# Mutations in a nanobody designed against an Ascovirus endonuclease

The target is the 13 kDa GIY-YIG-like endonuclease from Ascovirus.

Target sequence: MADKNGWKLYMIQMVNGNIYTGASKDVERRFKMHCSGRGAKCLRGAQGLRLIWTSDETFTKSEALSLEYRLKRACDHHAKLIVSYCRPKDVRAFLSMTRKERSEMLKMKAAE

Starting nanobody, numbered sequentially along the chain: EVQLVESGGGLVQAGGSLRLSCVASGIDFGLLAMAWYRQPPGNERDWVATIDILGTGYADSVKGRFTVSRDNAKNTLYLQMNSLEPEDTATYYCWDGVNKIWGQGTLVTVSS

The predicted pose of the binder on its target:
């Protein structure tokens, strides 16, 4: 089956807590590449990589790369923690939220 | 404004234990992403341990000996240091990974 919308966004946490954002059509395979040192340069040699989030949505390649770029540039560490913990179903809606709105989302999720 | 104040450093014999504290003020959502770093005499700051909403992580050199924890009701981050070695001698710093604020540090000296 050809699936033009097979791309997902994902986040990997390094042992020191730093978070890497990526996009892939096969997140599990890409994660294995990162763990083997064949992936992103910033993850090379890092131990204890954890795949902490994969988007529920799928995207076209161009959408996924655009959203990946926005996540990398528009989200500080606080926002990336919220994405990984709260797992928002709508990434575009999350990217449009203010810091206050994201913090309220976190409070509601933490109270569950 | 966020302020971080470390305490609990001192002189201890090799094999001994210390508990460091870092009291934070001005933080709205507790200790979302906090870390301990240390700066040995004449060296750069090295990452020691991280605690965030997703979990904890430790540098290999301290794994099994050090435990990071937090008490959100007291806005306090802790580092329990057991089985101390002379190589653990350093100024220990609290780091707020969300606001990117350092504390002033607390000196730990481990004598042989």
């Amino acid at each position: 089956m050809a699936d033009k919308n097979g791309w997902k966004l994902y986040m990997i946490q390094m042992v020191n807590g730093n978070i890497y954002t990526g996009a892939s059509k096969d997140v599990e395979r890409r994660f294995k590449m990162h763990c083997s040192g064949r992936g992103a340069k910033c993850l090379r040699g890092a131990q204890g990589l954890r795949l902490i989030w994969t988007s529920d949505e799928t995207f076209t390649k161009s959408e996924a790369l655009s959203l990946e770029y926005r996540l990398k540039r528009a989200c500080d560490h606080h926002a990336k923690l919220i994405v990984s913990y709260c797992r928002p179903k709508d990434v575009r809606a999350f990217l449009s939220m203010t810091r206050k709105e994201r913090s309220e989302m976190l409070k509601m999720k933490a109270a569950e | 404004e966020v302020q971080l104040v470390e305490s609990g450093g001192g002189l201890v014999q090799a094999g001994g234990s210390l508990r460091l504290s870092c009291v934070a003020s001005g933080i709205d959502f507790g200790l979302l992403a906090m870390a301990w770093y240390r700066q040995p005499p004449g060296n750069e700051r090295d990452w020691v341990a991280t605690i965030d909403i997703l979990g904890t992580g430790y540098a290999d050199s301290v794994k099994g000996r050090f435990t990071v924890s937090r008490d959100n009701a007291k806005n306090t981050l802790y580092l329990q240091m057991n089985s101390l070695e002379p190589e653990d001698t350093a100024t220990y710093y609290c780091w707020d990974g969300v606001n990117k604020i350092w504390g002033q540090g607390t000196l730990v000296t481990v004598s042989s």

All structures and outcomes here are computed predictions, and none has been checked by experiment.

1. Y58S: a much worse predicted binder than the starting design, which is the first baseline. The nanobody's Tyr58, in CDR2, only grazes target Val15, yet with serine there the complex cannot be modelled reliably. So faint a contact does not explain the loss. The larger side chain may help support the nanobody's own binding surface.

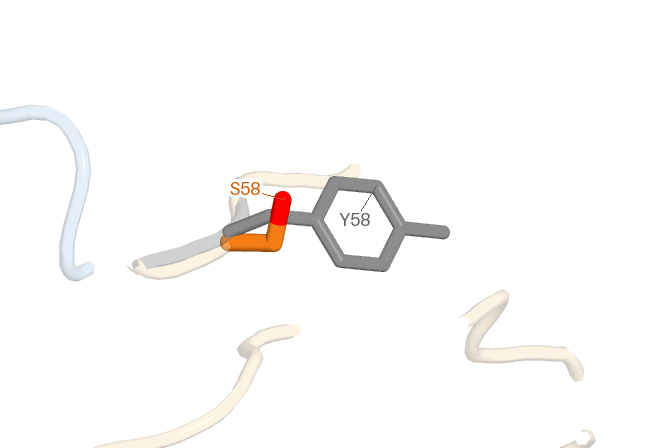
Y58S laid onto the baseline's pose, with the old side chain gray and the new one orange; target residues, blue in other close-ups, are too distant to appear. These views use one predicted model apiece and draw its polar contacts as dashes; a bond that most other predictions lack is treated as absent in the text.

2. One would expect the F29Y/L54Y mutant to bind far more weakly than the baseline. Phe29 in CDR1 rests against target Ser103, while Leu54 in CDR2 sits among target Ile52, Leu81, Ser84 and Tyr85. With both tyrosines, no convincing binding arrangement emerges. A large ring with a polar tip may suit the mostly hydrophobic patch around Leu54 poorly, but this mutant cannot separate the two mutations.

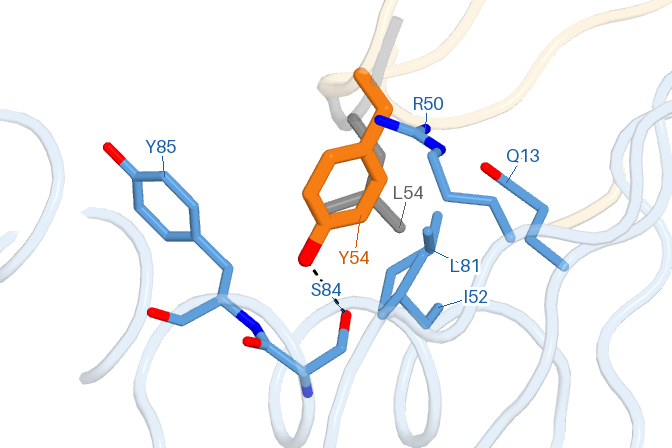
L54Y with target Gln13, Arg50, Ile52, Leu81, Ser84 and Tyr85.

3. The takeaway for L31F is that predicted binding holds about steady. Neither leucine nor phenylalanine at this CDR1 position keeps a consistent contact with the target, so the added ring appears to have little to work with. The baseline retains Leu31.

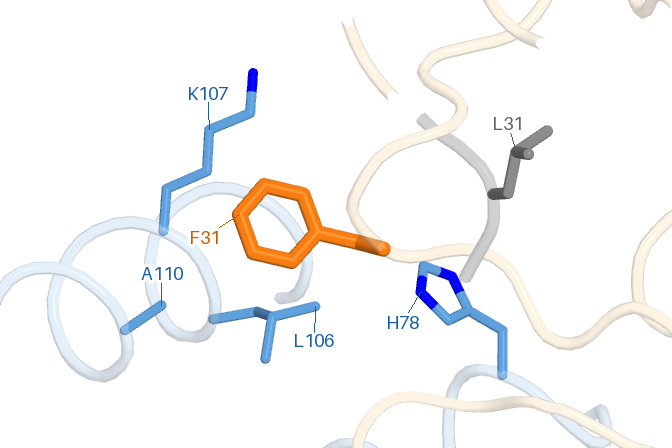
L31F, with the old nanobody laid onto the new pose, alongside target His78, Leu106, Lys107 and Ala110.

4. L54F makes modelled binding much weaker. The leucine that lies against target Ile52, Leu81, Ser84 and Tyr85 becomes an aromatic residue, and the nanobody no longer has a well-defined place on the target. Both side chains are hydrophobic, which suggests that size or shape matters here: in the starting design, a branched leucine seems to fit more easily than a flat, rigid ring.

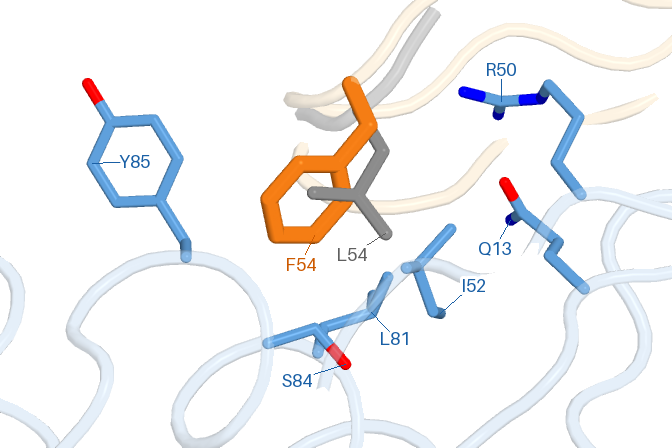
L54F laid onto the baseline's pose, near target Ile52, Leu81, Ser84 and Tyr85.

5. The predicted affinity of F29I/V98D exceeds that of the baseline, and both mutations are carried forward. In CDR3, Val98 simply leans on target His78. Asp98 keeps that contact and adds hydrogen bonds to target His77 and His78, including one to the His78 backbone. A carboxylate is a good acceptor for histidine and backbone NH groups, making this a plausible source of the gain, though Asp98 is not tested alone. Ile29 gives up the contact with target Ser103 and finds no lasting replacement. Elsewhere, the nanobody's Leu31 now reaches target Lys107, and its Leu54 loses touch with target Ser84.

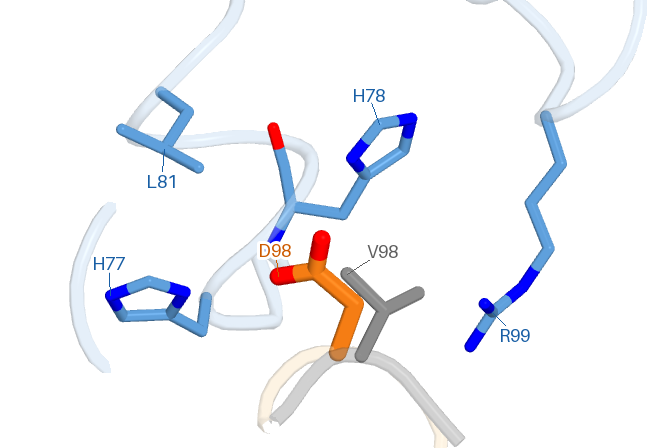
V98D with target His77, His78, Leu81 and Arg99.

6. In the computational screen, L54F/D98V is predicted to weaken binding. Returning to Val98 preserves packing against target His78 but removes the hydrogen bonds to both histidines. Phe54 is accommodated this time, touching target Ile52, Leu81 and Tyr85 as leucine does, plus Ser84. Either mutation could contribute to the decline. This sequence differs from mutant 4 only in having Ile29, so whether a nanobody with Phe54 finds a defined position appears to depend on residue 29.

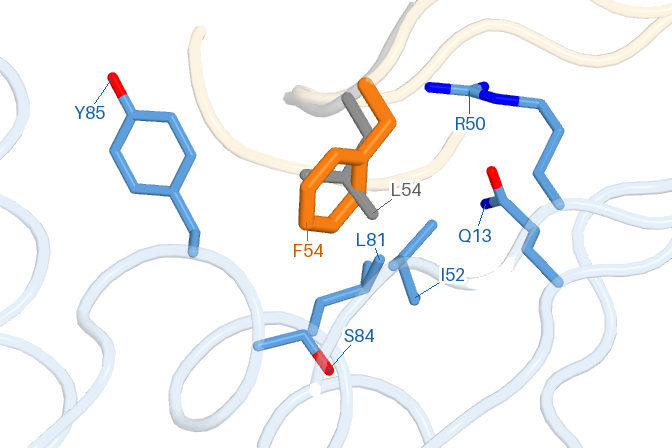
L54F among target Gln13, Arg50, Ile52, Leu81, Ser84 and Tyr85.

7. D52N/G97M: no real change in computed binding, and neither mutation is kept. Asn52 in CDR2 hydrogen-bonds to target Gln13 and contacts target Leu81 just as Asp52 does, suggesting that a short polar side chain matters more than a negative charge. In CDR3, Gly97 only brushes target His77, whereas Met97 lies against both Gly17 and His77. The added packing brings no net benefit in this pair.

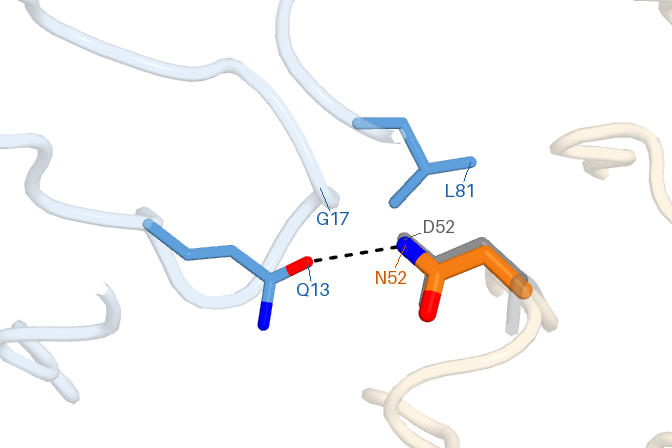
D52N with target Gln13, Gly17 and Leu81.

8. One would expect the G97K mutant to bind more tightly than the baseline, and it becomes the new baseline. Where glycine hardly reaches target His77, Lys97 extends along target Gly17, Asn18 and His77 and forms a hydrogen bond to Asn18. Lysine offers a long hydrocarbon stem for packing and a terminal amine that can donate hydrogen bonds. Since the methionine of mutant 7 also covers Gly17 and His77, engaging Asn18 is the likely advantage.

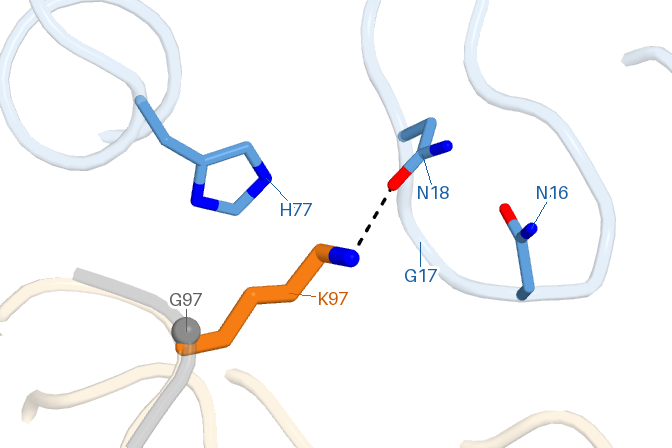
G97K with target Asn16, Gly17, Asn18 and His77.

9. For L31G/D98H, the takeaway is that predicted binding deteriorates. In the current baseline, the nanobody's Leu31 nestles against Leu106, Lys107 and Ala110 on a target helix. Glycine loses all of this and only skims target His78. His98 still touches His78 but lacks the hydrogen bonds that aspartate makes to the two target histidines. The nanobody's Lys97 also slips from target Gly17 and Asn18, while its Leu32 picks up target His78. Both mutated sites lose interactions, so neither can be given sole blame.

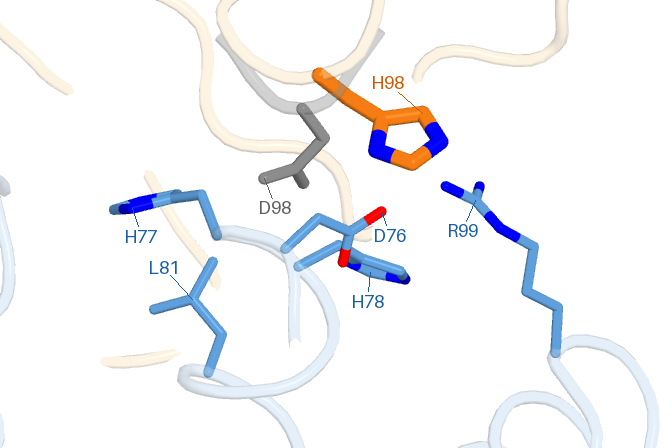
D98H with target Asp76, His77, His78, Leu81 and Arg99.

10. L31I/K97L makes computed binding weaker. Ile31, which branches closer to the backbone than leucine, does not hold the contacts with target Leu106, Lys107 and Ala110. Leu97 still covers target Gly17 and His77, but its nonpolar side chain loses both the packing and the hydrogen bond with Asn18. The nanobody's Asp98 also loses its hydrogen bond to target His78. New contacts, from Ile29 to target Arg99 and from Leu32 to target His78 and Leu81, apparently do not make up for the combined losses.

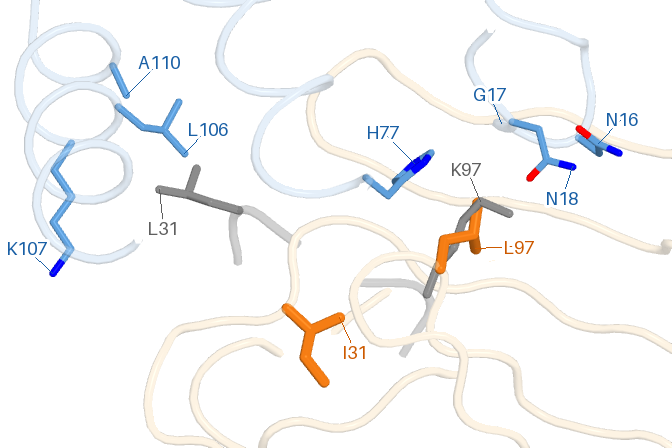
K97L and L31I with target Asn16, Gly17, Asn18, His77, Leu106, Lys107 and Ala110.

11. The modelled affinity of D52Y trails that of the baseline by a wide margin. The nanobody's Asp52 forms a hydrogen bond to target Gln13 while sitting against target Leu81, and the tyrosine mutant yields no trustworthy complex. Asparagine preserves both contacts in mutant 7, so excess bulk is a likelier cause than the loss of charge.

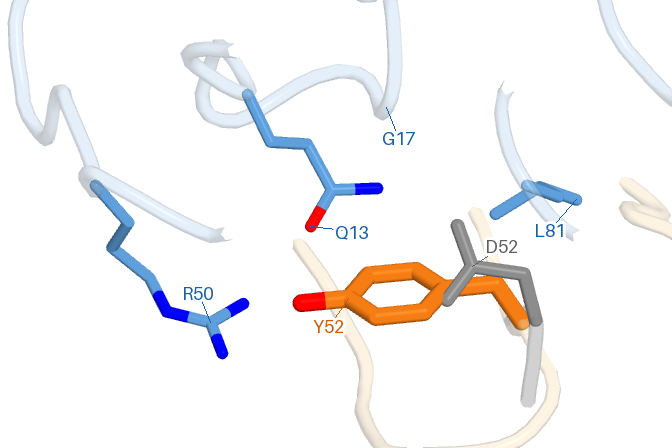
D52Y laid onto the baseline's pose, near target Gln13, Gly17, Arg50 and Leu81.

12. In the computational screen, T50Y is predicted to leave binding about unchanged, so Thr50 stays. This CDR2 threonine rests on target Asn16 and hydrogen-bonds to its backbone. Tyrosine bonds to target Gln13 instead and spreads across Asn16, Gly17 and His77, while the nanobody's Lys97 loses its contact with target Gly17. There seems to be room for a ring at position 50, with gains and losses roughly cancelling.

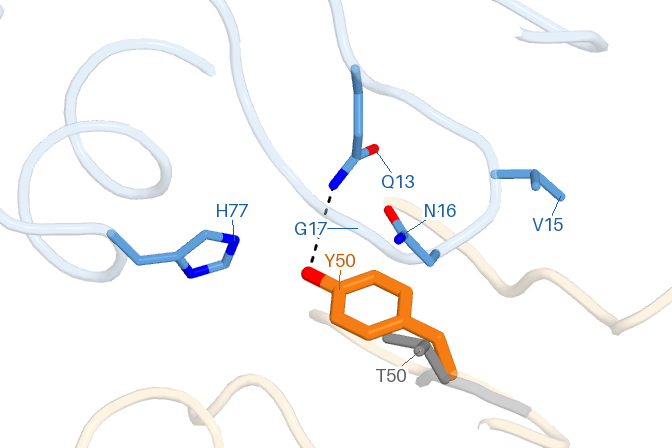
T50Y with target Gln13, Val15, Asn16, Gly17 and His77.

13. K97Y: a worse binder, by prediction. Tyr97 stays against target His77 and makes a hydrogen bond to the backbone of target Asn16, but it gives up lysine's interactions with Gly17 and Asn18. The effect spreads to the nanobody's neighbouring Asp98, which loses its hydrogen bonds to target His77 and His78. It now forms a salt bridge with target Arg99 but also lies near the like charge of target Asp76. The ring may therefore cost binding partly by disturbing how CDR3 sits.

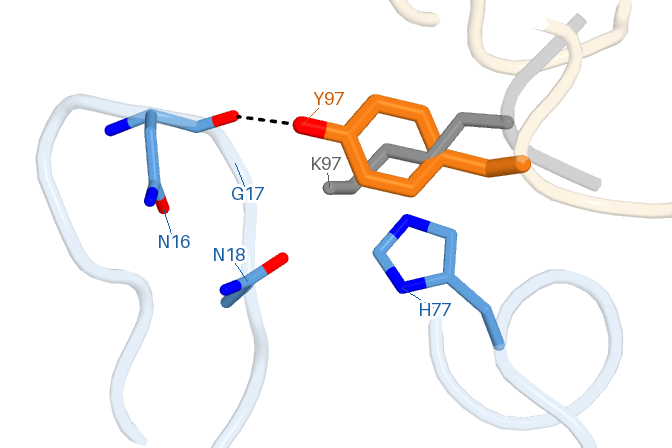
K97Y with target Asn16, Gly17, Asn18 and His77.

14. One would expect the Y58V mutant to bind about as tightly as the baseline, which keeps Tyr58. Valine, like tyrosine, makes only glancing contact with target Val15, so the aromatic ring appears dispensable. The contrast with serine may reflect a need for some hydrophobic bulk, but Y58S is made in the starting design, and the contacts do not account for the difference.

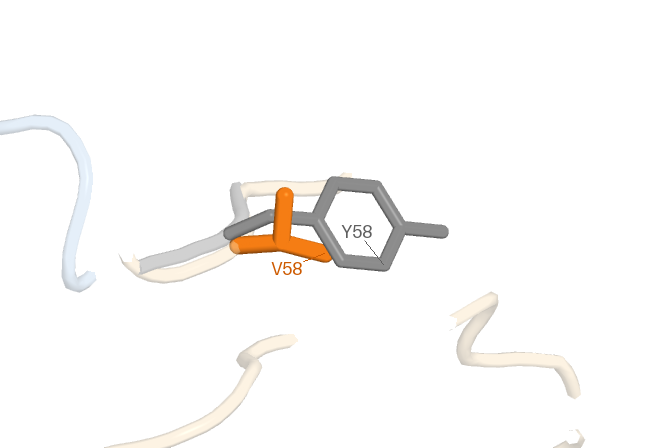
Y58V, with no target residue near enough to be drawn.

15. The takeaway for I53F/D98G is that modelled binding deteriorates sharply. In CDR2, Phe53 keeps the contacts of Ile53 with target Leu81 and Tyr85 and adds Leu106. Gly98, lacking a side chain, loses its hold on target His77 and His78. The nanobody's Leu31 also parts from target Ala110, and its Lys97 from target Gly17. Losing the aspartate is a plausible cause, in line with mutants 6 and 9, though a penalty from the larger Phe53 cannot be excluded.

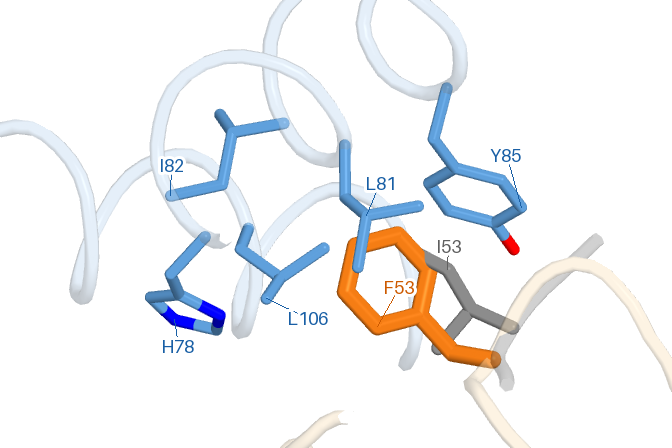
I53F with target His78, Leu81, Ile82, Tyr85 and Leu106.

16. T50E/L54E makes predicted binding far weaker, and the nanobody cannot be placed on the target with any certainty. In the baseline, Thr50 engages target Asn16, and Leu54 covers target Ile52, Leu81 and Tyr85. Burying a carboxylate against those hydrophobic side chains would probably be costly, since it must shed its surrounding water. Glu50 may add to the loss, but the two effects cannot be separated.

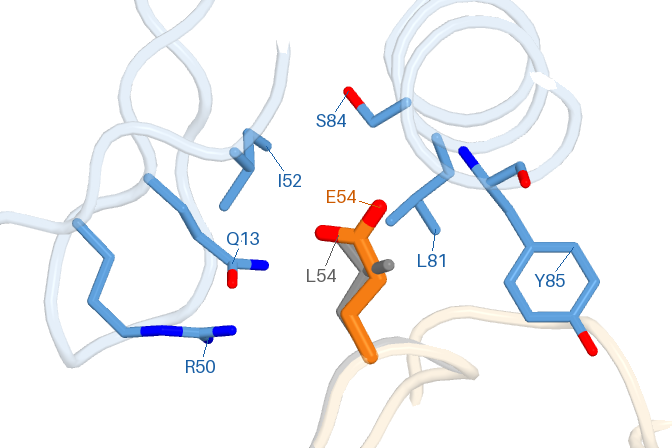
L54E laid onto the baseline's pose, near target Ile52, Leu81, Ser84 and Tyr85.

The best design overall is mutant 8, which carries F29I/G97K/V98D relative to the start. It is predicted to bind far better than the starting nanobody, and its interface is modelled with confidence.

Final sequence: EVQLVESGGGLVQAGGSLRLSCVASGIDIGLLAMAWYRQPPGNERDWVATIDILGTGYADSVKGRFTVSRDNAKNTLYLQMNSLEPEDTATYYCWDKDNKIWGQGTLVTVSS

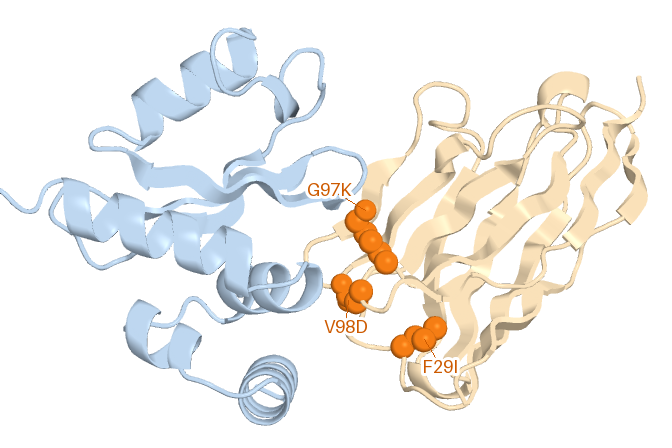
The whole final complex, with the target pale blue, the nanobody pale orange and the side chains of F29I/G97K/V98D as orange spheres.

Against this target, the predictions favor a polar CDR3 combined with hydrophobic packing from CDR2 and CDR1. In CDR3, position 97 does best with lysine, which lies along target Gly17 and His77 and hydrogen-bonds to Asn18. Methionine, leucine and tyrosine all miss Asn18. Position 98 does best with aspartate, a compact acceptor for target His77 and His78. Every mutant that replaces it fares worse, although each also carries a second mutation.

In CDR2, the predictions favor aliphatic Ile53 and Leu54 against target Leu81 and Tyr85, and a short polar residue, aspartate or asparagine, at position 52 to meet target Gln13. The nanobody's framework Trp47, never varied, covers target Val15 and Asn16, and Thr50 also holds Asn16. In CDR1, Leu31 contacts target Leu106, Lys107 and Ala110, which the mutants carrying glycine or isoleucine there do not. Tyrosine at nanobody position 50 and valine at 58 are tolerated without predicted gain.

The mutations to avoid, as modelled, are tyrosine at nanobody position 52 or 97, serine at 58, and an aromatic or acidic residue at 54, with the evidence for tyrosine and glutamate at 54 coming only from double mutants. Extra packing alone is a poor guide to predicted affinity: the favored mutants add hydrogen bonds from CDR3 while keeping the CDR2 contacts with target Leu81 and Tyr85.